A protein that binds the outside of a β-barrel must displace water from a fairly rigid surface and compensate for that loss with well-fitted contacts. The barrel here was a Cupin 2 conserved barrel domain-containing protein from Alteromonadales, and its partner was a 63-residue minibinder. All complex structures were predicted, and effects on binding were computed from their interfaces, not measured.

Target sequence: MPCNQLNKGLGRFGIKYLAVLLAMFVSVSGAKPKLGSKEILLDNDKVQIVRLSYPVGTESGMHKLDYANRAVYFVKGGKLELVYADPQKASMVLVVEDGAASLQLAVEHNVKNIGDTEIVIIETEIK

Starting binder: QQQQQQVQTYDLDEMTEEELEEKMEEAREQGGQVMFVAKGGKRTAEENIEMIIRLLLRAIERQ

This is the structural model for those sequences.
Amino acid sequence: MPCNQLNKGLGRFGIKYLAVLLAMFVSVSGAKPKLGSKEILLDNDKVQIVRLSYPVGTESGMHKLDYANRAVYFVKGGKLELVYADPQKASMVLVVEDGAASLQLAVEHNVKNIGDTEIVIIETEIK
Amino acid sequence: QQQQQQVQTYDLDEMTEEELEEKMEEAREQGGQVMFVAKGGKRTAEENIEMIIRLLLRAIERQ
Repeated sequence: MPCNQLNKGLGRFGIKYLAVLLAMFVSVSGAKPKLGSKEILLDNDKVQIVRLSYPVGTESGMHKLDYANRAVYFVKGGKLELVYADPQKASMVLVVEDGAASLQLAVEHNVKNIGDTEIVIIETEIK
Repeated sequence: QQQQQQVQTYDLDEMTEEELEEKMEEAREQGGQVMFVAKGGKRTAEENIEMIIRLLLRAIERQ
């Protein structure tokens, strides 16, 4: 019966590493999301201008943007996923070039950097 | 399963301010998103940001 005792050539070794892999997988799954950063550049009674920085794998967190008019300028573009607070609204994936600008409305969403480069945004919100 | 969507995109360097303002107004009226891209290097980043904000403010004021 020696063949049966050795039928898993990597079995004993593989079981040991499988346990380590499962522990590492669980640890990664339990990690809190990494947040980007927001720097207020100007804030007065008419406008707020911010710099948003999303390193790879970071997100904004779910947040509500109440003002109806925003201009968003991508100093550094990339690949974004917009996840909406409304669970009936499908998320949107955008691939954005450096130097792109968009007009965006009031929304409640989480912005995720799902690409492989840092994303940097100048956002102007008209009050 | 979700599909990647394309937002309507216009080239800032190939459009007049009047054309840009028209597209901004259309997007605002329809509640949609519009994207503008400056590929040709006609303006600096600061000039593009200023222009987009100025045109947005004009579009808001016309309502």

The starting binder, which had no reliably predicted placement on the target, was the first baseline. Each mutant was made from and compared with the baseline, the best design up to that point. All replacements were in the binder.

## Mutant 1

Isoleucine in place of Leu20 in the first helix, with glycine in place of Leu56 in the second, was predicted to be deleterious. Neither design docked convincingly, so contacts offered no explanation, although glycine generally destabilizes helices. The baseline was kept.

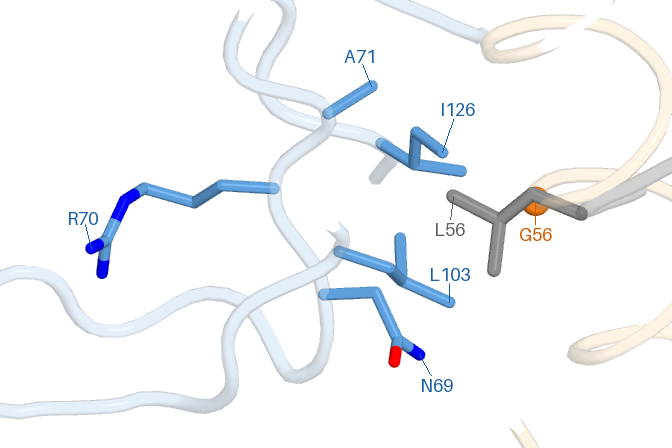
Glycine in place of Leu56 near target Ala71, Leu103 and Ile126, with the old side chain gray, the new orange and target residues blue. These views use one predicted model apiece and draw its polar contacts as dashes; only those that persist from model to model count as bonds in the text.

## Mutant 2

Asparagine in place of Val34, proline in place of Ala38 and arginine in place of Asn48 were together expected to help. A defined complex emerged. In the binder's second strand, Asn34 hydrogen-bonded through its backbone to target Ser102, while the loop residue Pro38 rested on target Gly99 and Ala100. Arg48, in the second helix, lay against target Tyr73, whose ring suits a long, flat-ended side chain. All three were carried forward, their separate contributions unknown.

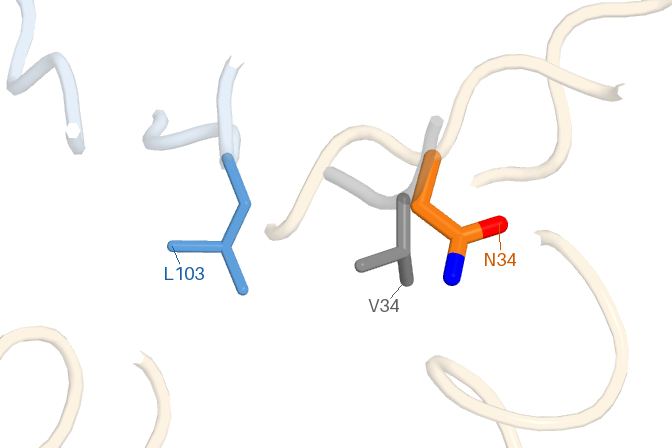
Asparagine in place of Val34, beside target Leu103.

## Mutant 3

With glutamate in place of Gln6 and lysine in place of Leu57, computed binding fell sharply. The complex lost its definition, and the mutant was discarded. Gln6, in a loop, had made no lasting contact, whereas Leu57 had covered target Ile126. A charge against that hydrocarbon surface was the likelier cause.

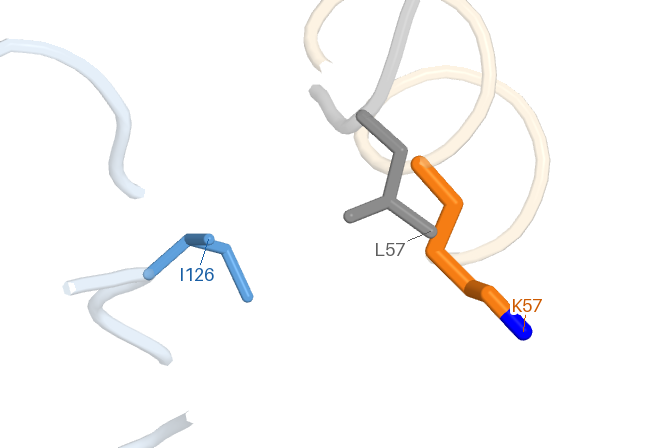
Lysine in place of Leu57, beside target Ile126.

## Mutant 4

Valine in place of Asn34 and asparagine in place of Val37 were predicted to be beneficial, and became part of the baseline. The backbone bond from position 34 to target Ser102 persisted, and position 37 still only grazed target Glu97 and Ala100. Elsewhere, binder Ile52 gained contact with target Ala71 and Leu103. Valine's preference for strands may have helped seat the binder.

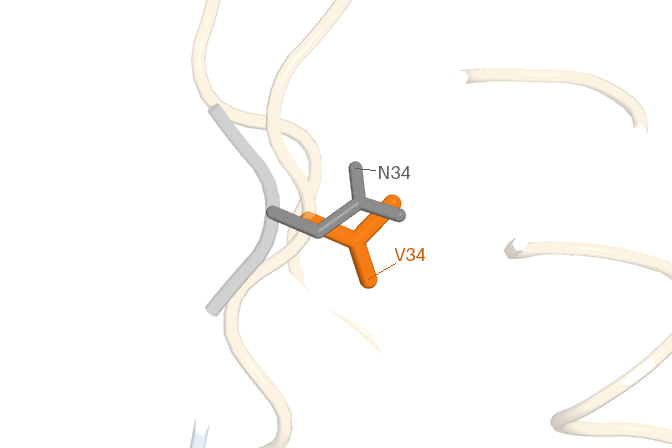
Valine in place of Asn34, with no target residue close enough to draw.

## Mutant 5

Isoleucine in place of Val7, serine in place of Thr44 and valine in place of Ile60 were predicted to be neutral, leaving the baseline unchanged. The longer Ile7 made fuller contact with target Met92 and Leu94, Val60 stayed on target Asn69 and Ile126, and loop position 44 remained uninvolved. Binder Leu56 reached target Thr124, but binder Met35 and Ile52 left target Ala100 and Ala71, respectively. Gains and losses apparently cancelled.

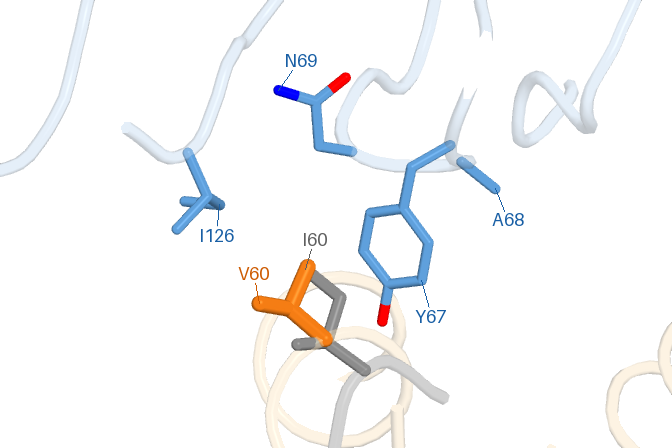
Valine in place of Ile60, near target Tyr67, Ala68, Asn69 and Ile126.

## Mutant 6

Glycine in place of Ala45 and tyrosine in place of Leu57, both in the second helix, were expected to hurt and were not retained. Without its methyl group, position 45 only brushed target Tyr73. Tyr57 failed to keep leucine's contact with target Ile126, and binder Ile52 left target Ala71 and Leu103. The helix seemed to have loosened along its length.

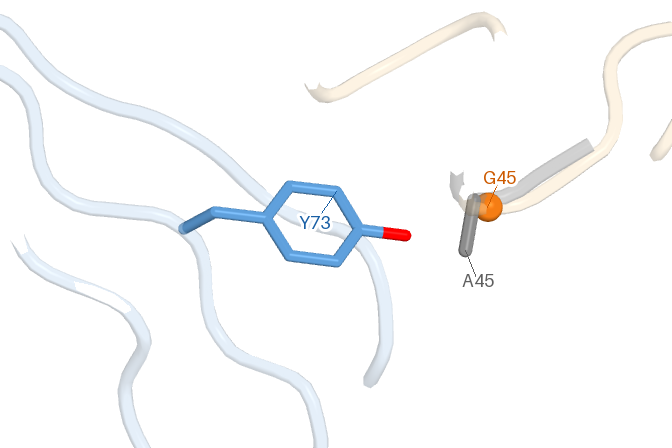
Glycine in place of Ala45, beside target Tyr73.

## Mutant 7

Computed binding went down with tryptophan in place of Phe36 and asparagine in place of Gln63, so the baseline stood. Trp36 kept the backbone pairing with target Ala101 and also reached target Leu103, but binder Ile52 lost Leu103, perhaps displaced by the larger ring. Binder Met35 left target Ala100, and the shorter Asn63 lost a faint contact with target Ala68. A new hydrogen bond from binder Gln33 to target Ser102 evidently did not compensate.

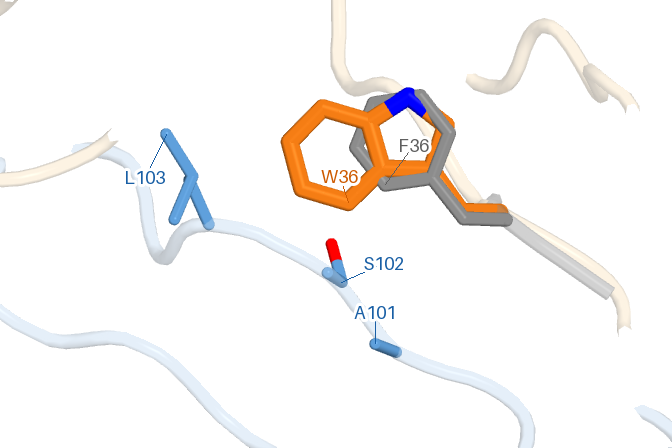
Tryptophan in place of Phe36, near target Ala101, Ser102 and Leu103.

## Mutant 8

Glutamate in place of Leu56, with phenylalanine in place of Gln63, was predicted to be strongly deleterious. No dependable complex remained, and both were dropped. Terminal Gln63 had been peripheral, but Leu56 had nestled among target Asn69, Arg70, Ala71, Leu103 and Ile126. Burying a carboxylate in that largely nonpolar patch was probably costly.

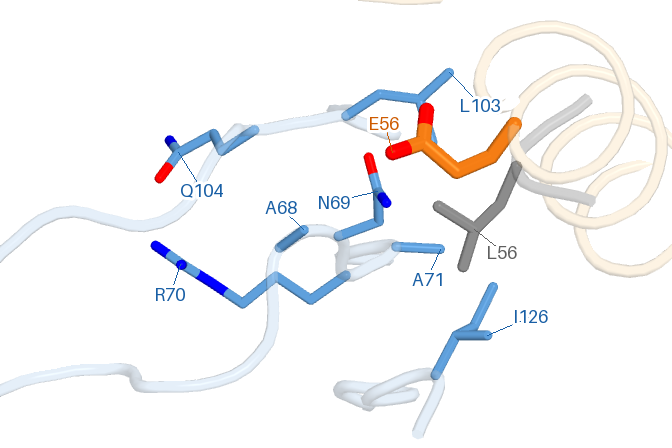
Glutamate in place of Leu56, near target Asn69, Ala71, Leu103 and Ile126.

## Mutant 9

Asparagine in place of Gln5, arginine in place of Gly32 and proline in place of Ala45 raised computed binding, giving a new baseline. Their own contacts explained little: Asn5 lost a marginal contact with target Met92, Arg32 skimmed target Leu105, and Pro45 touched target Tyr73 less than alanine had. The benefit may have been indirect, since binder Gln33 gained a hydrogen bond to target Ser102 and binder Met35 met target Phe74.

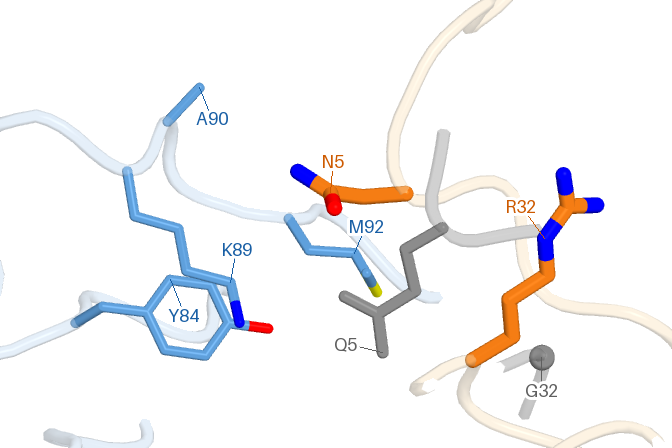
Asparagine in place of Gln5 and arginine in place of Gly32, with target Tyr84, Lys89, Ala90 and Met92.

## Mutant 10

Isoleucine in place of Val7 and valine in place of Ile60 were expected to help, and both were adopted. Ile7 extended its loop's nonpolar contact from target Leu94 to Met92. Val60 held target Asn69 and Ile126, and binder Leu56 gained target Thr124, although binder Ile52 left target Ala71 and Ser102. The pair had been neutral in mutant 5, so either the different baseline or the absence of Ser44 apparently mattered.

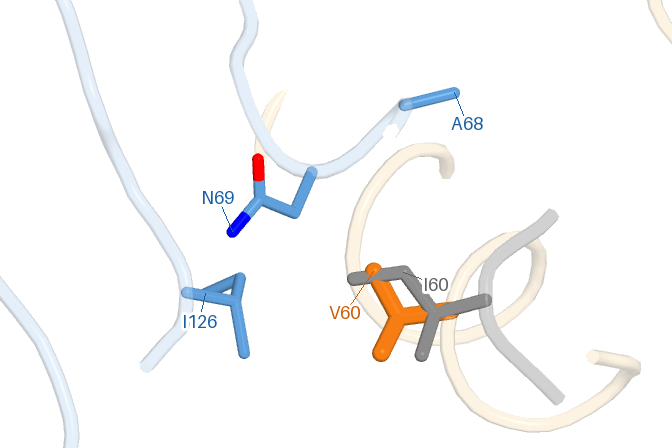
Valine in place of Ile60, near target Ala68, Asn69 and Ile126.

## Mutant 11

Histidine in place of Ile49, leucine in place of Ile52 and leucine in place of Ile53 were expected to hurt considerably, and were rejected. His49 kept target Tyr73 and added Ile122, and Leu53 stayed on target Thr124, but Leu52 retained target Ala101 without Leu103. Binder Pro45 gained a backbone hydrogen bond to Tyr73, while binder Arg48 lost that ring and binder Gln63 lost its hydrogen bond to the backbone of target Ala68. Reshaping this helix face probably disturbed its fit.

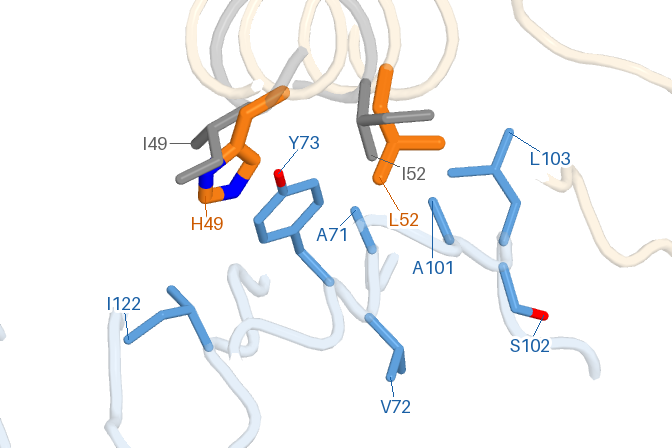
Leucine in place of Ile52 and histidine in place of Ile49, near target Tyr73, Ala101, Leu103 and Ile122.

## Mutant 12

Computed binding dropped steeply with tyrosine in place of Phe36, histidine in place of Asn37 and lysine in place of Leu55, and none was kept. Tyr36 preserved the pairing with target Ala101, and His37 gained a hydrogen bond to target Glu97 and closer contact with Ala100. Lys55 gave up a slight contact with target Leu103, and binder Gln63 lost its bond to target Ala68. These changes did not readily explain so large a decline.

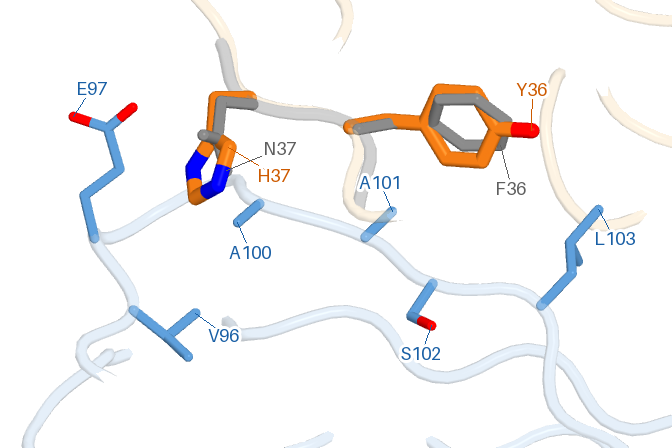
Tyrosine in place of Phe36 and histidine in place of Asn37, near target Glu97, Ala100 and Ala101.

## Mutant 13

Valine in place of Ile7, methionine in place of Arg28 and alanine in place of Pro45 were predicted to be highly deleterious, so the baseline remained. Val7 scarcely reached target Met92 and Leu94, and position 45 stayed marginal at target Tyr73. In the first helix, Met28 traded light contacts around target Leu103 for Asn69. Binder Val34 gained backbone pairing with Leu103, but binder Leu56 lost target Asn69 and Thr124, and Gln63 its hydrogen bond, suggesting an unfavorable shift of the second helix.

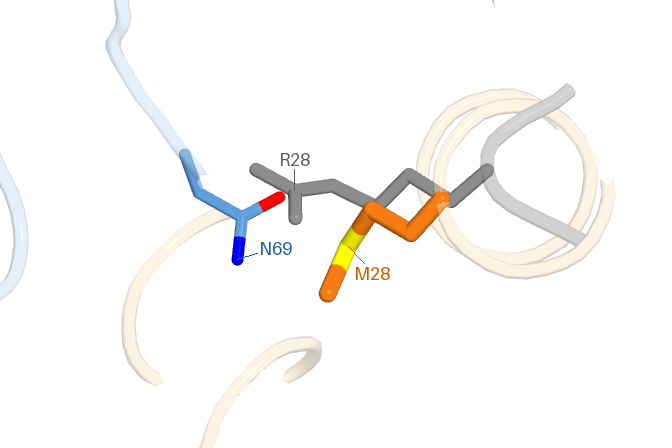
Methionine in place of Arg28 near target Asn69, with the old binder laid onto the new pose.

## Mutant 14

Arginine in place of Leu55, isoleucine in place of Ala59 and valine in place of Gln63 lowered computed binding greatly and were set aside. Positions 55 and 59 lost their glancing contacts with target Leu103, and valine could not reproduce glutamine's hydrogen bond to target Ala68. Binder Leu56 left target Ala71 and Thr124. This apparently outweighed new contacts of binder Arg28 with target Asn69 and binder Val34 with Leu103.

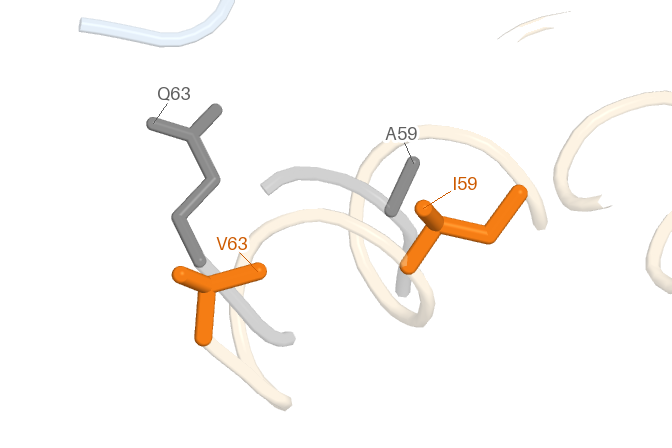
Valine in place of Gln63 and isoleucine in place of Ala59, with the old binder laid onto the new pose and no target residue close enough to draw.

## Mutant 15

Isoleucine in place of Phe36, isoleucine in place of Leu56 and methionine in place of Leu57 were expected to hurt severely. The binder no longer docked reliably, and the baseline was retained. Phe36 had lain on target Ala101, and both leucines against target Ile126. All three replacements were nonpolar, which suggested that shape mattered as well as hydrophobicity.

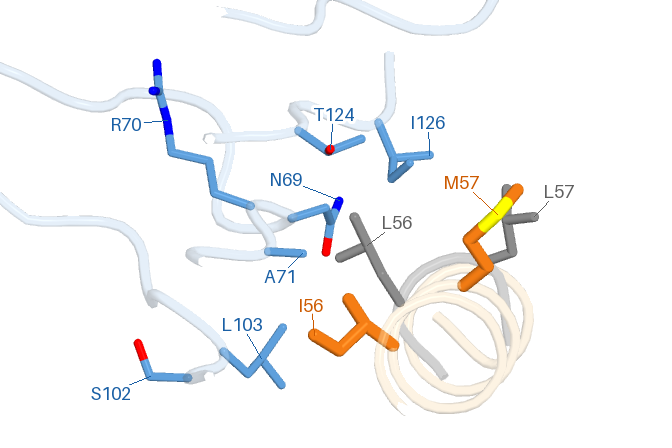
Isoleucine in place of Leu56 and methionine in place of Leu57, near target Ala71, Leu103, Thr124 and Ile126.

## Mutant 16

Proline in place of Val34, threonine in place of Ile49 and methionine in place of Leu56 were predicted to be very deleterious and were abandoned. The placement again became uncertain. Proline lacks an amide hydrogen and may have disrupted the strand beside target Ser102. Threonine offered target Tyr73 less nonpolar surface, and methionine may have fitted poorly between target Leu103 and Ile126.

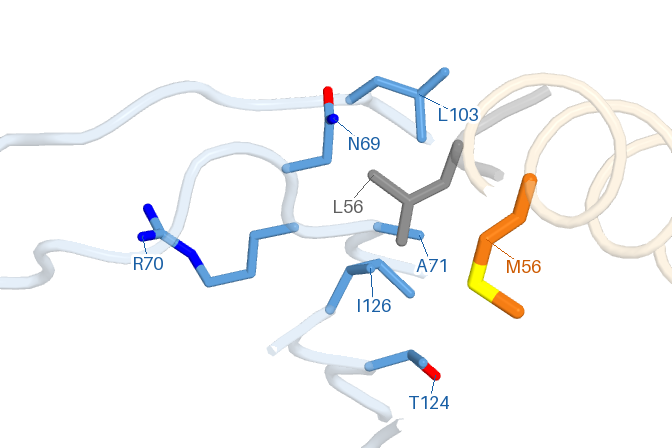
Methionine in place of Leu56, near target Ala71, Leu103, Thr124 and Ile126.

## Mutant 17

With leucine in place of Arg28, phenylalanine in place of Ile52 and alanine in place of Leu56, computed binding went up, and the mutant became the baseline. Leu28 turned a light touch on target Leu103 into firm nonpolar contact. Phe52 spread over target Ala71, Ala101 and Ser102, whereas Ala56 kept only traces of leucine's contacts. The small alanine may have made room for the ring one turn away while preserving the helix.

Binder Val34 paired with the Leu103 backbone, binder Gln33 met target Gln104, and binder Leu57 reached target Val47. The side-chain contact of binder Phe36 with Ala101 and the Gln63 hydrogen bond were lost.

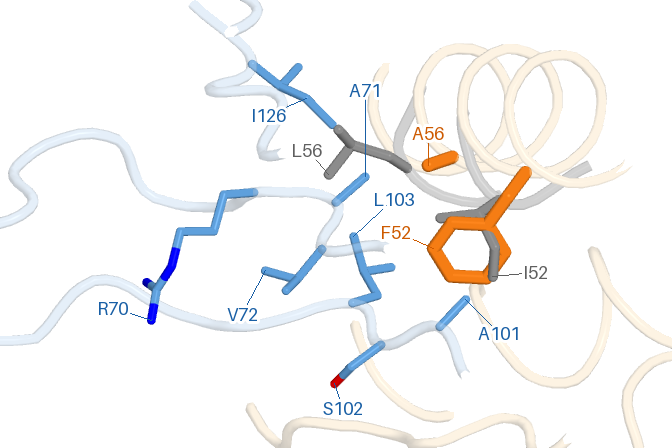
Alanine in place of Leu56 and phenylalanine in place of Ile52, near target Ala71, Ala101, Ser102 and Leu103.

## Mutant 18

Glutamate in place of Leu28, isoleucine in place of Val34 and aspartate in place of Asn37 were expected to hurt badly. No credible complex was found, and the baseline stayed. Glu28 put a charge where leucine had covered target Leu103, and Asp37 may have repelled target Glu97. Any effect of Ile34 on the backbone bonds to target Ser102 and Leu103 could not be separated from these.

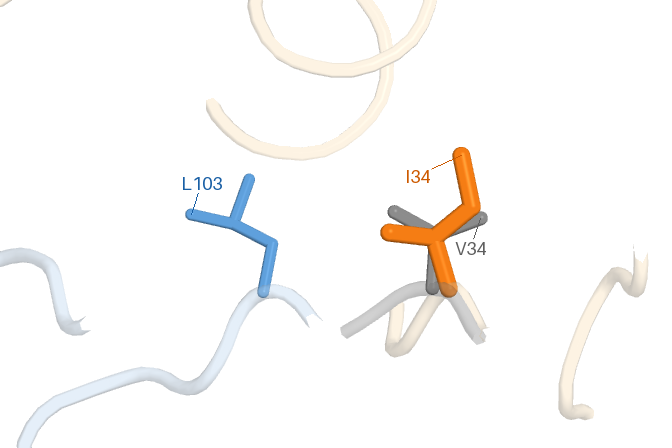
Isoleucine in place of Val34, beside target Leu103.

## What the predictions favored

Mutant 17 was the best design overall, with a confidently modelled interface and far better predicted binding than the start.

Final binder: QQQQNQIQTYDLDEMTEEELEEKMEEALEQGRQVMFNPKGGKRTPEERIEMFIRLALRAVERQ

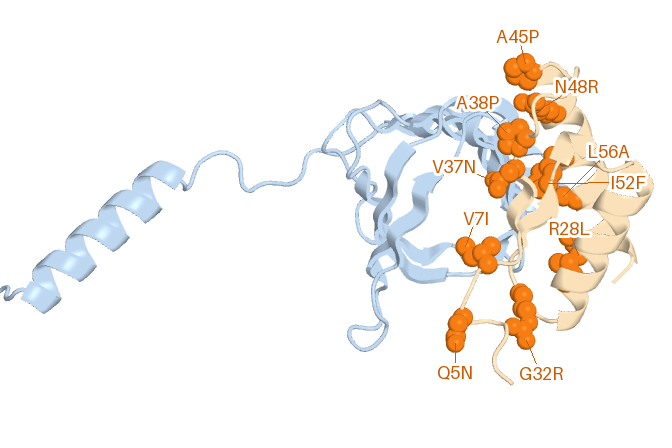
The final complex, with the target pale blue, the binder pale orange and side chains that differ from the start as orange spheres.

The predictions favored a binder strand paired with target residues 101 to 103 through the backbones of Val34 and Phe36. It was flanked by binder Met35 on target Ser102 and Pro38 on target Gly99 and Ala100. Nonpolar binder side chains covered the nearby leucines, with Met24 and Leu28 on target Leu103 and Ile7 on target Leu94.

The binder's second helix supplied the other main surface. Arg48 and Ile49 lay on target Tyr73, and aromatic Phe52, accompanied by a small Ala56, covered target Ala71 and Ala101. Aliphatic Ile53 met target Thr124, Leu57 met target Val47 and Ile126, and Val60 met target Asn69 and Ile126. At the edge, binder Glu61 formed a salt bridge with target Lys46.

Because replacements always came in groups, the cautions rested on inference. The predictions disfavored designs with acidic residues at binder positions 28 or 56, positive charge at 55 or 57, glycine in the second helix, proline at 34, or substitutes for Phe36 and Leu57. They favored an intact strand pairing beside closely fitted nonpolar side chains, with charge kept off the target's aliphatic patches.